# Fitting a nanobody to a STAS domain

How does a binder grip a mostly helical surface where greasy side chains lie among polar and charged ones? Covering leucine or valine releases ordered water, but burying serine, asparagine or arginine is costly unless their hydrogen bonds are replaced. This is the problem posed by a site on a STAS domain-containing protein from Streptomyces.

Target sequence: MDASSEDRPRGDVGFRQDGEGPVGVQYAAGGAWVIAARGDLDLTSLPPLDAALTAASAEHSQVILDVSGVTFGDSAFLNLMLRVHQNADLRVARPQPQLRRLLEITGADQVLDVRDDLDAVPRP

Starting nanobody: DVQLVESGGGLVQPGGSLRLSCAASESIAGIDLLAWYRQGPGEQRELVAVIFLDGNAAYADSVKGRFTISRDNAKNMVYLLMSNLRPEDTAVYYCNRLGEGPWGQGTQVTVSS

All structures and binding effects here are computed, and would need experiments to confirm them. Each trial mutates the baseline, the best design so far. Target residues are always labelled as such, and all others belong to the nanobody, either to its binding loops (CDR1 to CDR3) or to its framework. Numbering is sequential along each chain rather than by an antibody scheme.

## CDR1 and CDR2 along the helix

Problem: Leu33 in CDR1 rests against target Ser75. What does an aromatic ring, L33F, do here?

Solution: Predicted binding is reduced, and the model finds no reliable pose. The larger, stiffer ring may not fit where leucine does.

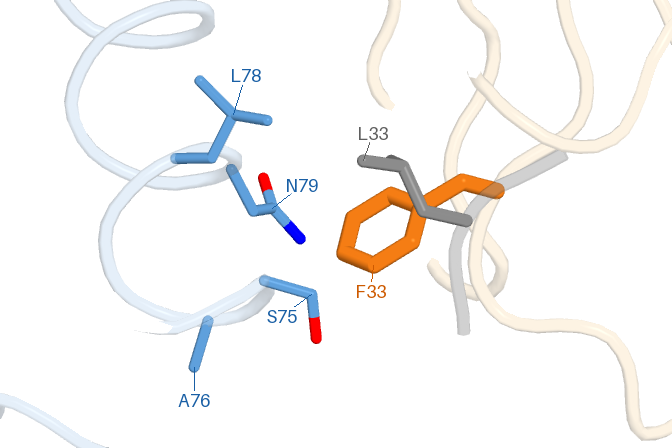
L33F near target Ser75, Ala76, Leu78 and Asn79, with the old side chain gray, the new one orange and target residues blue. Only one of the repeated predictions is pictured each time, with dashes for its possible hydrogen bonds; some don't hold up in repeat predictions, and the text doesn't count them.

Problem: Asp32 in CDR1 hydrogen-bonds to target Ser75, while Tyr59 in CDR2 grazes target Val111. How does D32A+Y59I fare?

Solution: It is predicted to bind worse, with no dependable placement. Alanine cannot make aspartate's hydrogen bond, a plausible cost, but either mutation could be responsible.

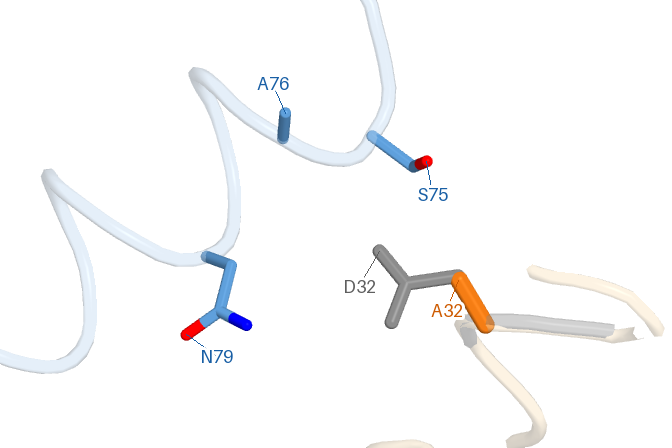
D32A laid onto the baseline pose, near target Ser75, Ala76 and Asn79.

Problem: Asn56 in CDR2 lies against target Arg83. What happens with the longer, positive side chain of N56R?

Solution: By the model, binding is less likely, and the pose is uncertain. Arginine may be a poor substitute for the shape and hydrogen-bonding pattern of a compact amide.

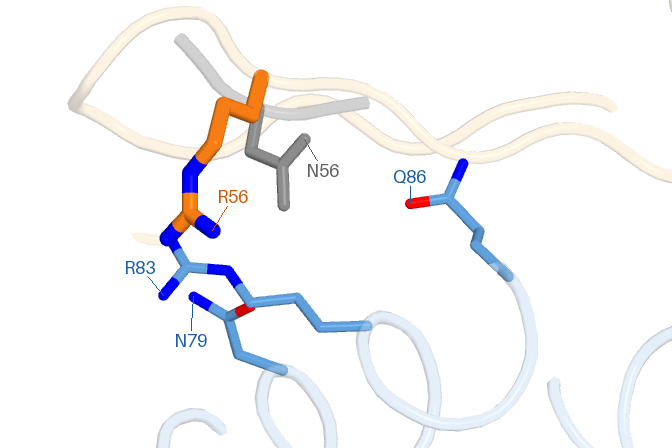
N56R laid onto the baseline pose, near target Asn79, Arg83 and Gln86.

Problem: Asp54 in CDR2 has no steady partner, whereas Asn56 meets target Arg83. What follows from D54G+N56K?

Solution: Predicted binding is reduced, and no clear complex emerges. Glycine may loosen the loop, or lysine may replace the amide poorly.

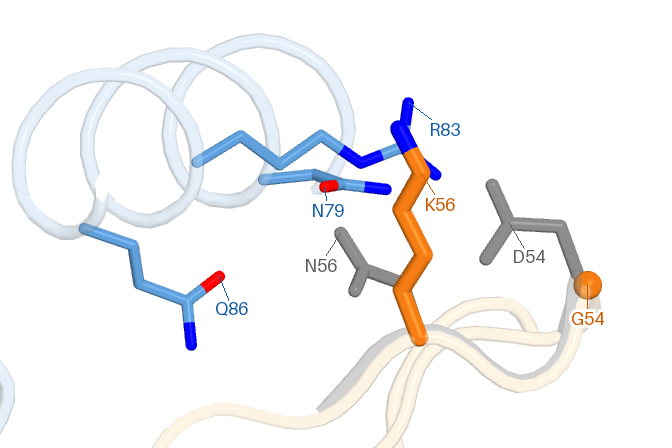
D54G+N56K laid onto the baseline pose, near target Asn79, Arg83 and Gln86.

Problem: Asp54 makes no lasting contact, so what if D54Y alone puts a large ring there?

Solution: The variant is predicted to bind worse and cannot be placed reliably. The contacts do not explain why.

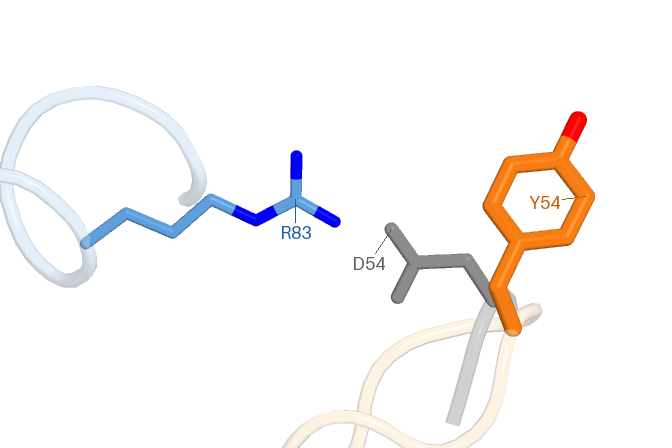
D54Y laid onto the baseline pose, near target Arg83.

Problem: Ala58 in CDR2 sits against target Leu82 and Gln86. What if A58Y puts a large ring there?

Solution: Predicted binding is greatly improved, and A58Y enters the baseline. Tyr58 presses on target Leu82, while Asp32 and Phe52 gain packing against target Ser75. The ring probably covers the leucine more fully than a methyl group can, and may settle the neighbouring loops.

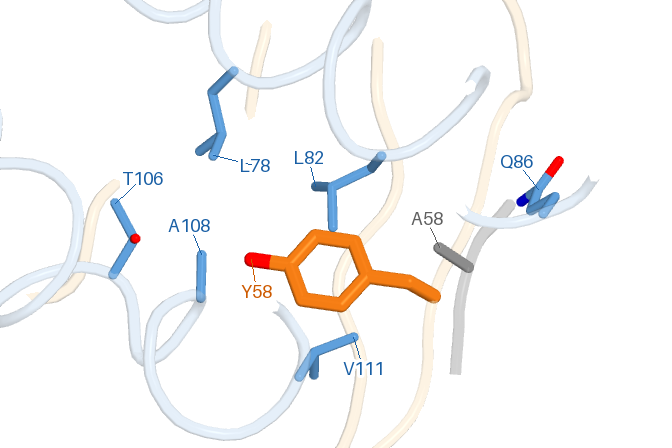
A58Y with target residues including Leu82, Gln86 and Val111.

## The loops around target Asn79 and Ile105

Problem: In this baseline, Asn56 only brushes target Asn79. What does shortening it with N56S do?

Solution: The design is predicted to bind worse. Ser56 has no steady contact, Phe52 loses its packing against target Leu78, and Asp54 loses a hydrogen bond that it makes to target Asn79 in the baseline. Position 56 may therefore help to place its neighbours.

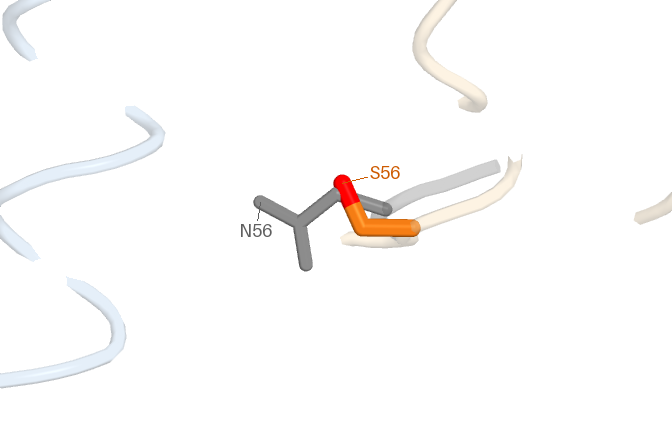
N56S, with the baseline laid onto the new pose and no target residue close enough to draw.

Problem: Leu33 lightly touches target Ser75, Leu78 and Thr106, and Asn56 skims target Asn79. How does L33T+N56D compare?

Solution: It is far less likely to bind, by the model, and lacks a credible pose. Lost hydrophobic bulk, the replaced amide or both could be the cause.

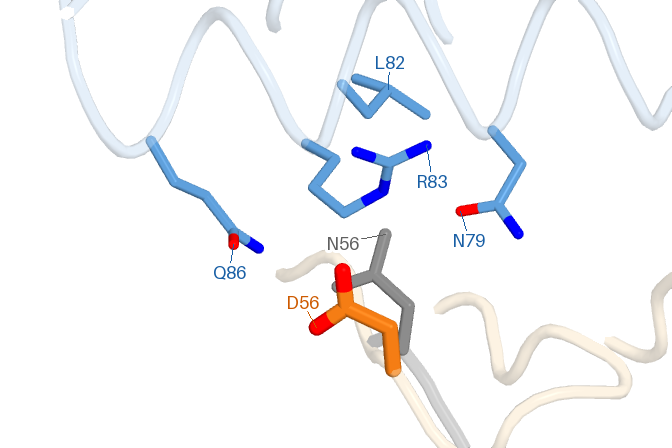
N56D laid onto the baseline pose, near target Asn79, Leu82, Arg83 and Gln86.

Problem: Leu33 has those same light contacts, and Gly99 in CDR3 just reaches target Ile105. What about L33Q+G99A?

Solution: Predicted binding is sharply reduced, with no settled pose. Every replacement of Leu33 has accompanied a loss, which suggests that its shape matters, although Ala99 may contribute here.

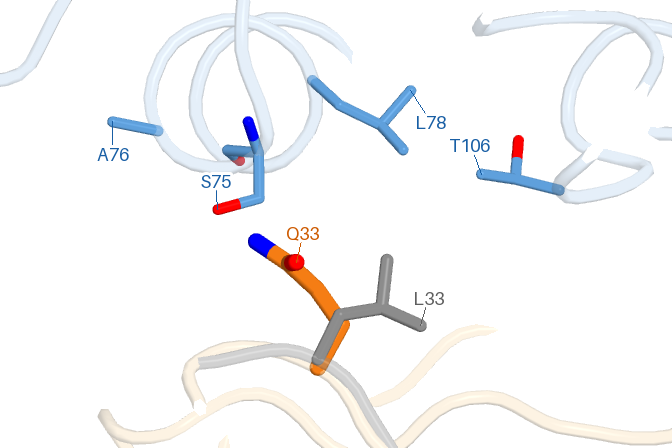
L33Q laid onto the baseline pose, near target Ser75, Ala76, Leu78 and Thr106.

Problem: Asp54 hydrogen-bonds to target Asn79, and Tyr58 covers target Leu82. What comes of the smaller pair D54S+Y58V?

Solution: The variant is predicted to bind far worse, and its placement is doubtful. Serine may fall short of the hydrogen bond and valine lacks the ring's broad face, but the two effects cannot be separated.

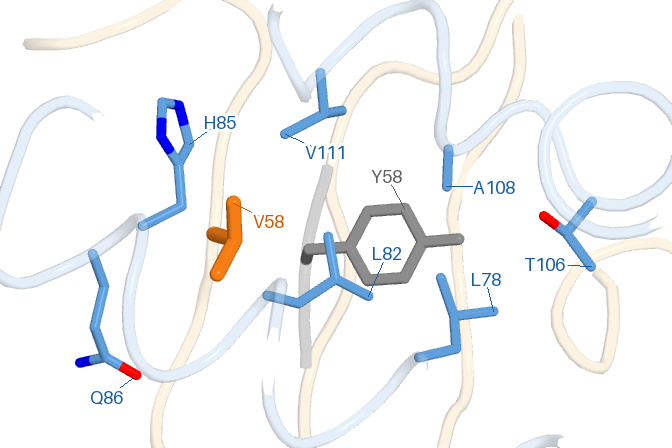
Y58V with target residues including Leu82, His85 and Gln86.

Problem: Phe52 in CDR2 spans target Ser75, Leu78, Asn79 and Leu82. What does a different ring, F52H, do?

Solution: Predicted binding is greatly reduced, leaving no trustworthy pose. Histidine is smaller and more polar, so it probably suits the two target leucines poorly.

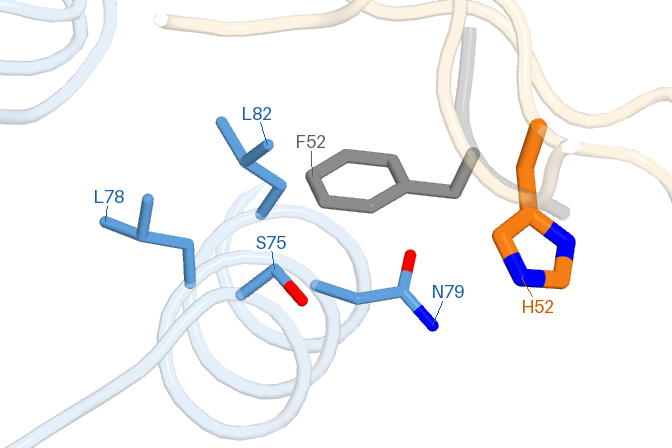
F52H with target Ser75, Leu78, Asn79 and Leu82.

Problem: With Tyr58 present, Asn56 makes only glancing contact with target Asn79. How does N56R fare in this setting?

Solution: It is predicted to bind far worse, again without a reliable complex. Arginine seems to replace the amide poorly in either background.

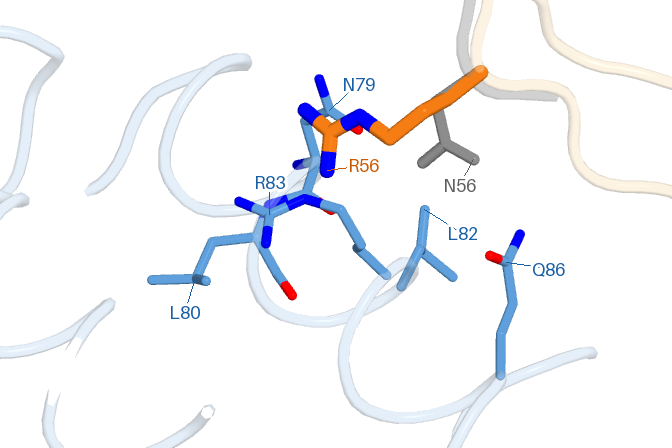
N56R laid onto the baseline pose, near target residues including Asn79, Leu82 and Arg83.

Problem: What if Asn56, at the fringe of target Asn79, becomes compact and hydrophobic through N56V?

Solution: By the model, binding is much less likely, and no firm pose appears. Since neutral and charged replacements both lose ground, loop shape is a likelier explanation than charge alone.

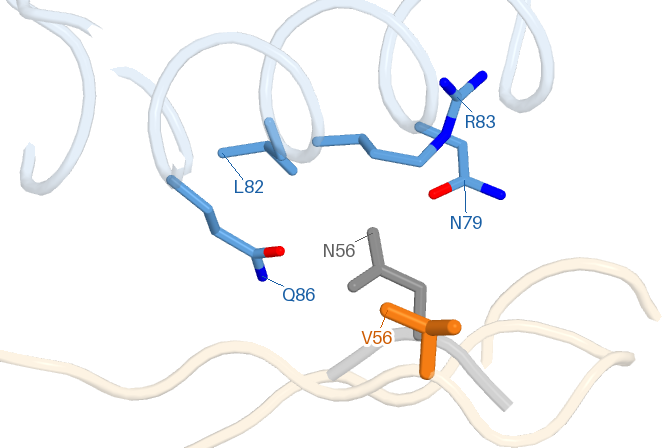
N56V laid onto the baseline pose, near target Asn79, Leu82, Arg83 and Gln86.

Problem: Glu100 in CDR3 grazes target Ile105. What happens when E100F trades its charge for a hydrophobic ring?

Solution: Predicted binding is reduced. Phe100 reaches target Asp74, Ser75, Leu78, Leu102 and Thr106, and Leu98 gains contact with target Leu78. However, Asp32 loses its packing against target Ser75, as does Phe52 against target Ser75 and Leu78. The new contacts appear to displace more valuable ones.

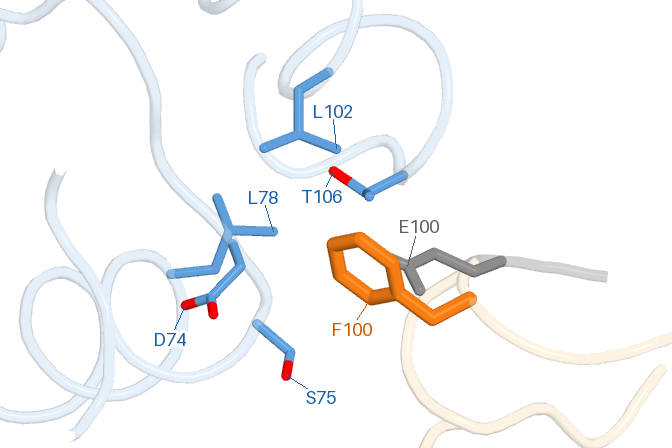
E100F, with the baseline laid onto the new pose, near target Asp74, Ser75, Leu78, Leu102 and Thr106.

Problem: Asp54 bonds to target Asn79, and Tyr58 leans on target Leu82. How does D54G+Y58L, which pairs leucine with leucine, turn out?

Solution: It is predicted to bind much worse, with no convincing pose. Hydrophobicity alone may not suffice at position 58, though glycine also removes the hydrogen-bonding side chain at 54.

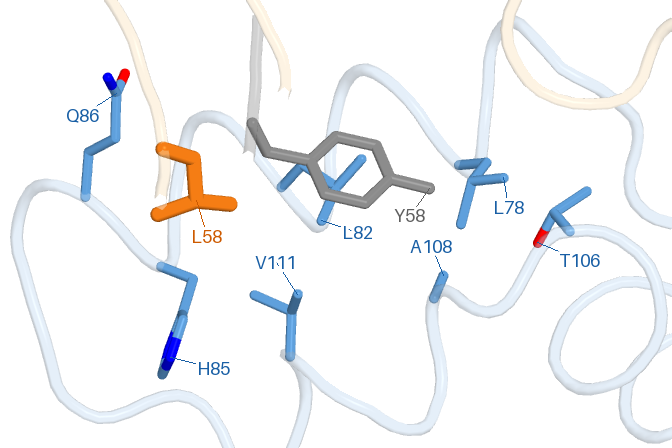
Y58L with target residues including Leu82, His85 and Gln86.

Problem: Asn56 and Gly99 make faint contact with target Asn79 and Ile105, respectively. What does N56S+G99K do?

Solution: Predicted binding is greatly improved, and both mutations join the baseline. Ser56 still only brushes target Asn79, but Lys99 forms a backbone-to-backbone hydrogen bond with target Ile105. Because N56S alone is unfavorable on the same baseline, G99K probably drives the gain. The bond does not use lysine's charge, so the benefit may come from steadying the loop's main chain.

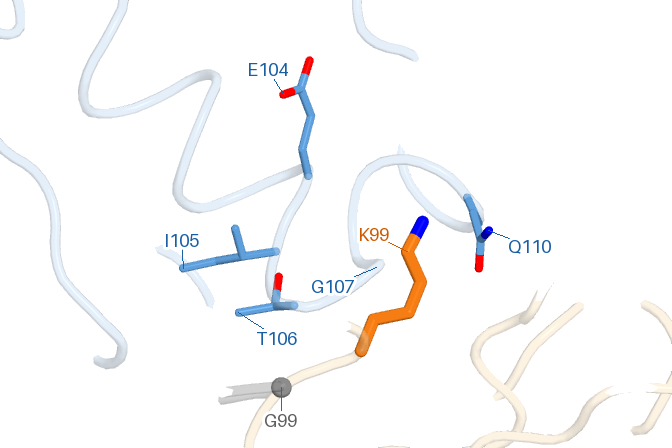
G99K with target Glu104, Ile105, Thr106, Gly107 and Gln110.

## The surface around target Leu82

Problem: Tyr58 now hydrogen-bonds to the backbone and side chain of target Asn79, and lies against target Asn79, Leu82, Arg83 and Gln86. Lys99 bonds to target Ile105. What does the reversion Y58A+K99G do?

Solution: The design is far less likely to bind, by the model, and has no dependable pose. This fits the earlier gains at both positions without showing which matters more.

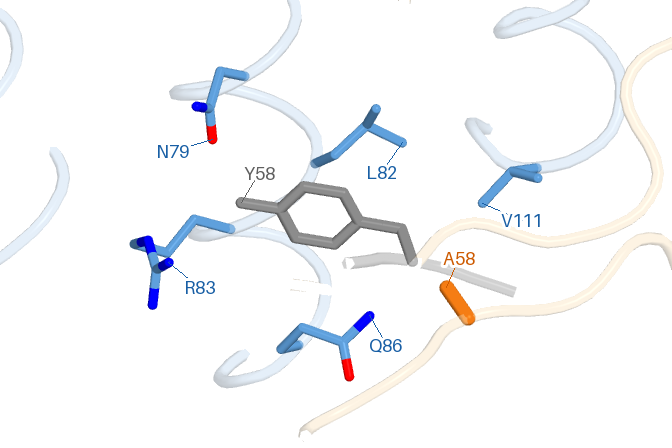
Y58A with target Asn79, Leu82, Arg83, Gln86 and Val111.

Problem: Val50 in CDR2 just reaches target Leu82. What is the effect of V50P, which restricts the backbone?

Solution: Predicted binding is improved, and the mutation is kept. Pro50 still only grazes target Leu82, but framework Leu47 gains packing against target Val111. The effect is probably indirect, perhaps a small shift in how the framework sits.

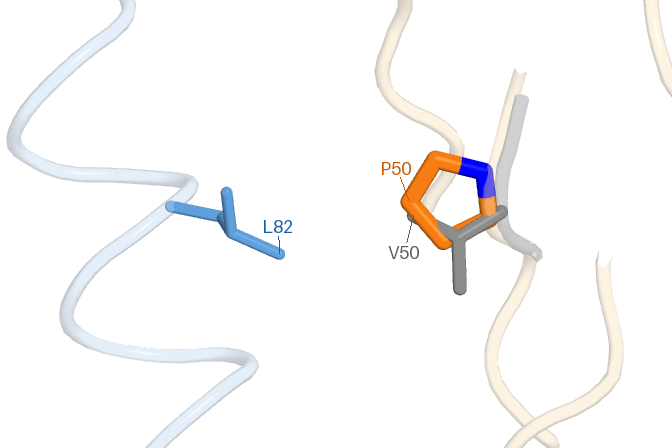
V50P with target Leu82.

## The whole interface

The best design overall carries V50P+N56S+A58Y+G99K and is predicted to bind far better than the starting nanobody.

Final sequence: DVQLVESGGGLVQPGGSLRLSCAASESIAGIDLLAWYRQGPGEQRELVAPIFLDGSAYYADSVKGRFTISRDNAKNMVYLLMSNLRPEDTAVYYCNRLKEGPWGQGTQVTVSS

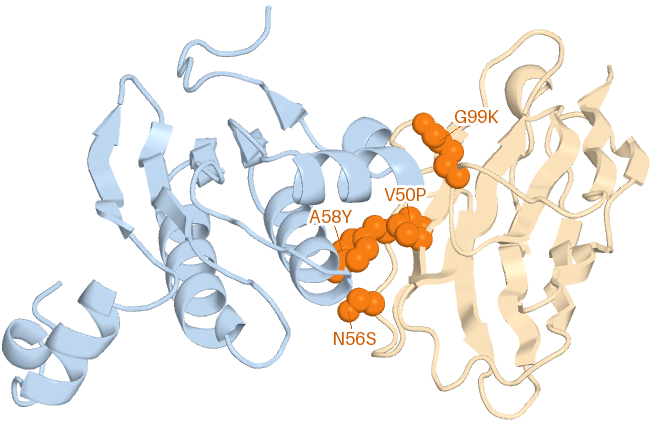
The final complex, with the target pale blue, the binder pale orange and the side chains that differ from the start as orange spheres.

What does this target want from a binder? The predictions favor two aromatic side chains around target Leu82: a nonpolar Phe52, which also covers target Leu78, and Tyr58, which combines packing with hydrogen bonds to target Asn79. Beside them sit short hydrogen-bonding residues, Asp32 for target Ser75 and Asp54 for target Asn79.

Along the stretch from target Ile105 to Val111, the model favors main-chain hydrogen bonds backed by packing. Lys99 bonds to the backbone of target Ile105, while Leu98 and Glu100 rest against that residue. Leu33 and Tyr37 cover target Thr106, with Tyr37 also bonding to its backbone. Framework Arg45 and Leu47 use their own backbones to bond to target Gln110, and Pro50 appears to help seat Leu47 against target Val111.

The predictions argue against histidine at 52, replacing Leu33 or Asp54, and a phenylalanine at 100 that disturbs existing packing. They also disfavor shrinking Tyr58, though that is tested only alongside other mutations. At 56 they favor a small, neutral, polar side chain: asparagine, or serine when Lys99 accompanies it.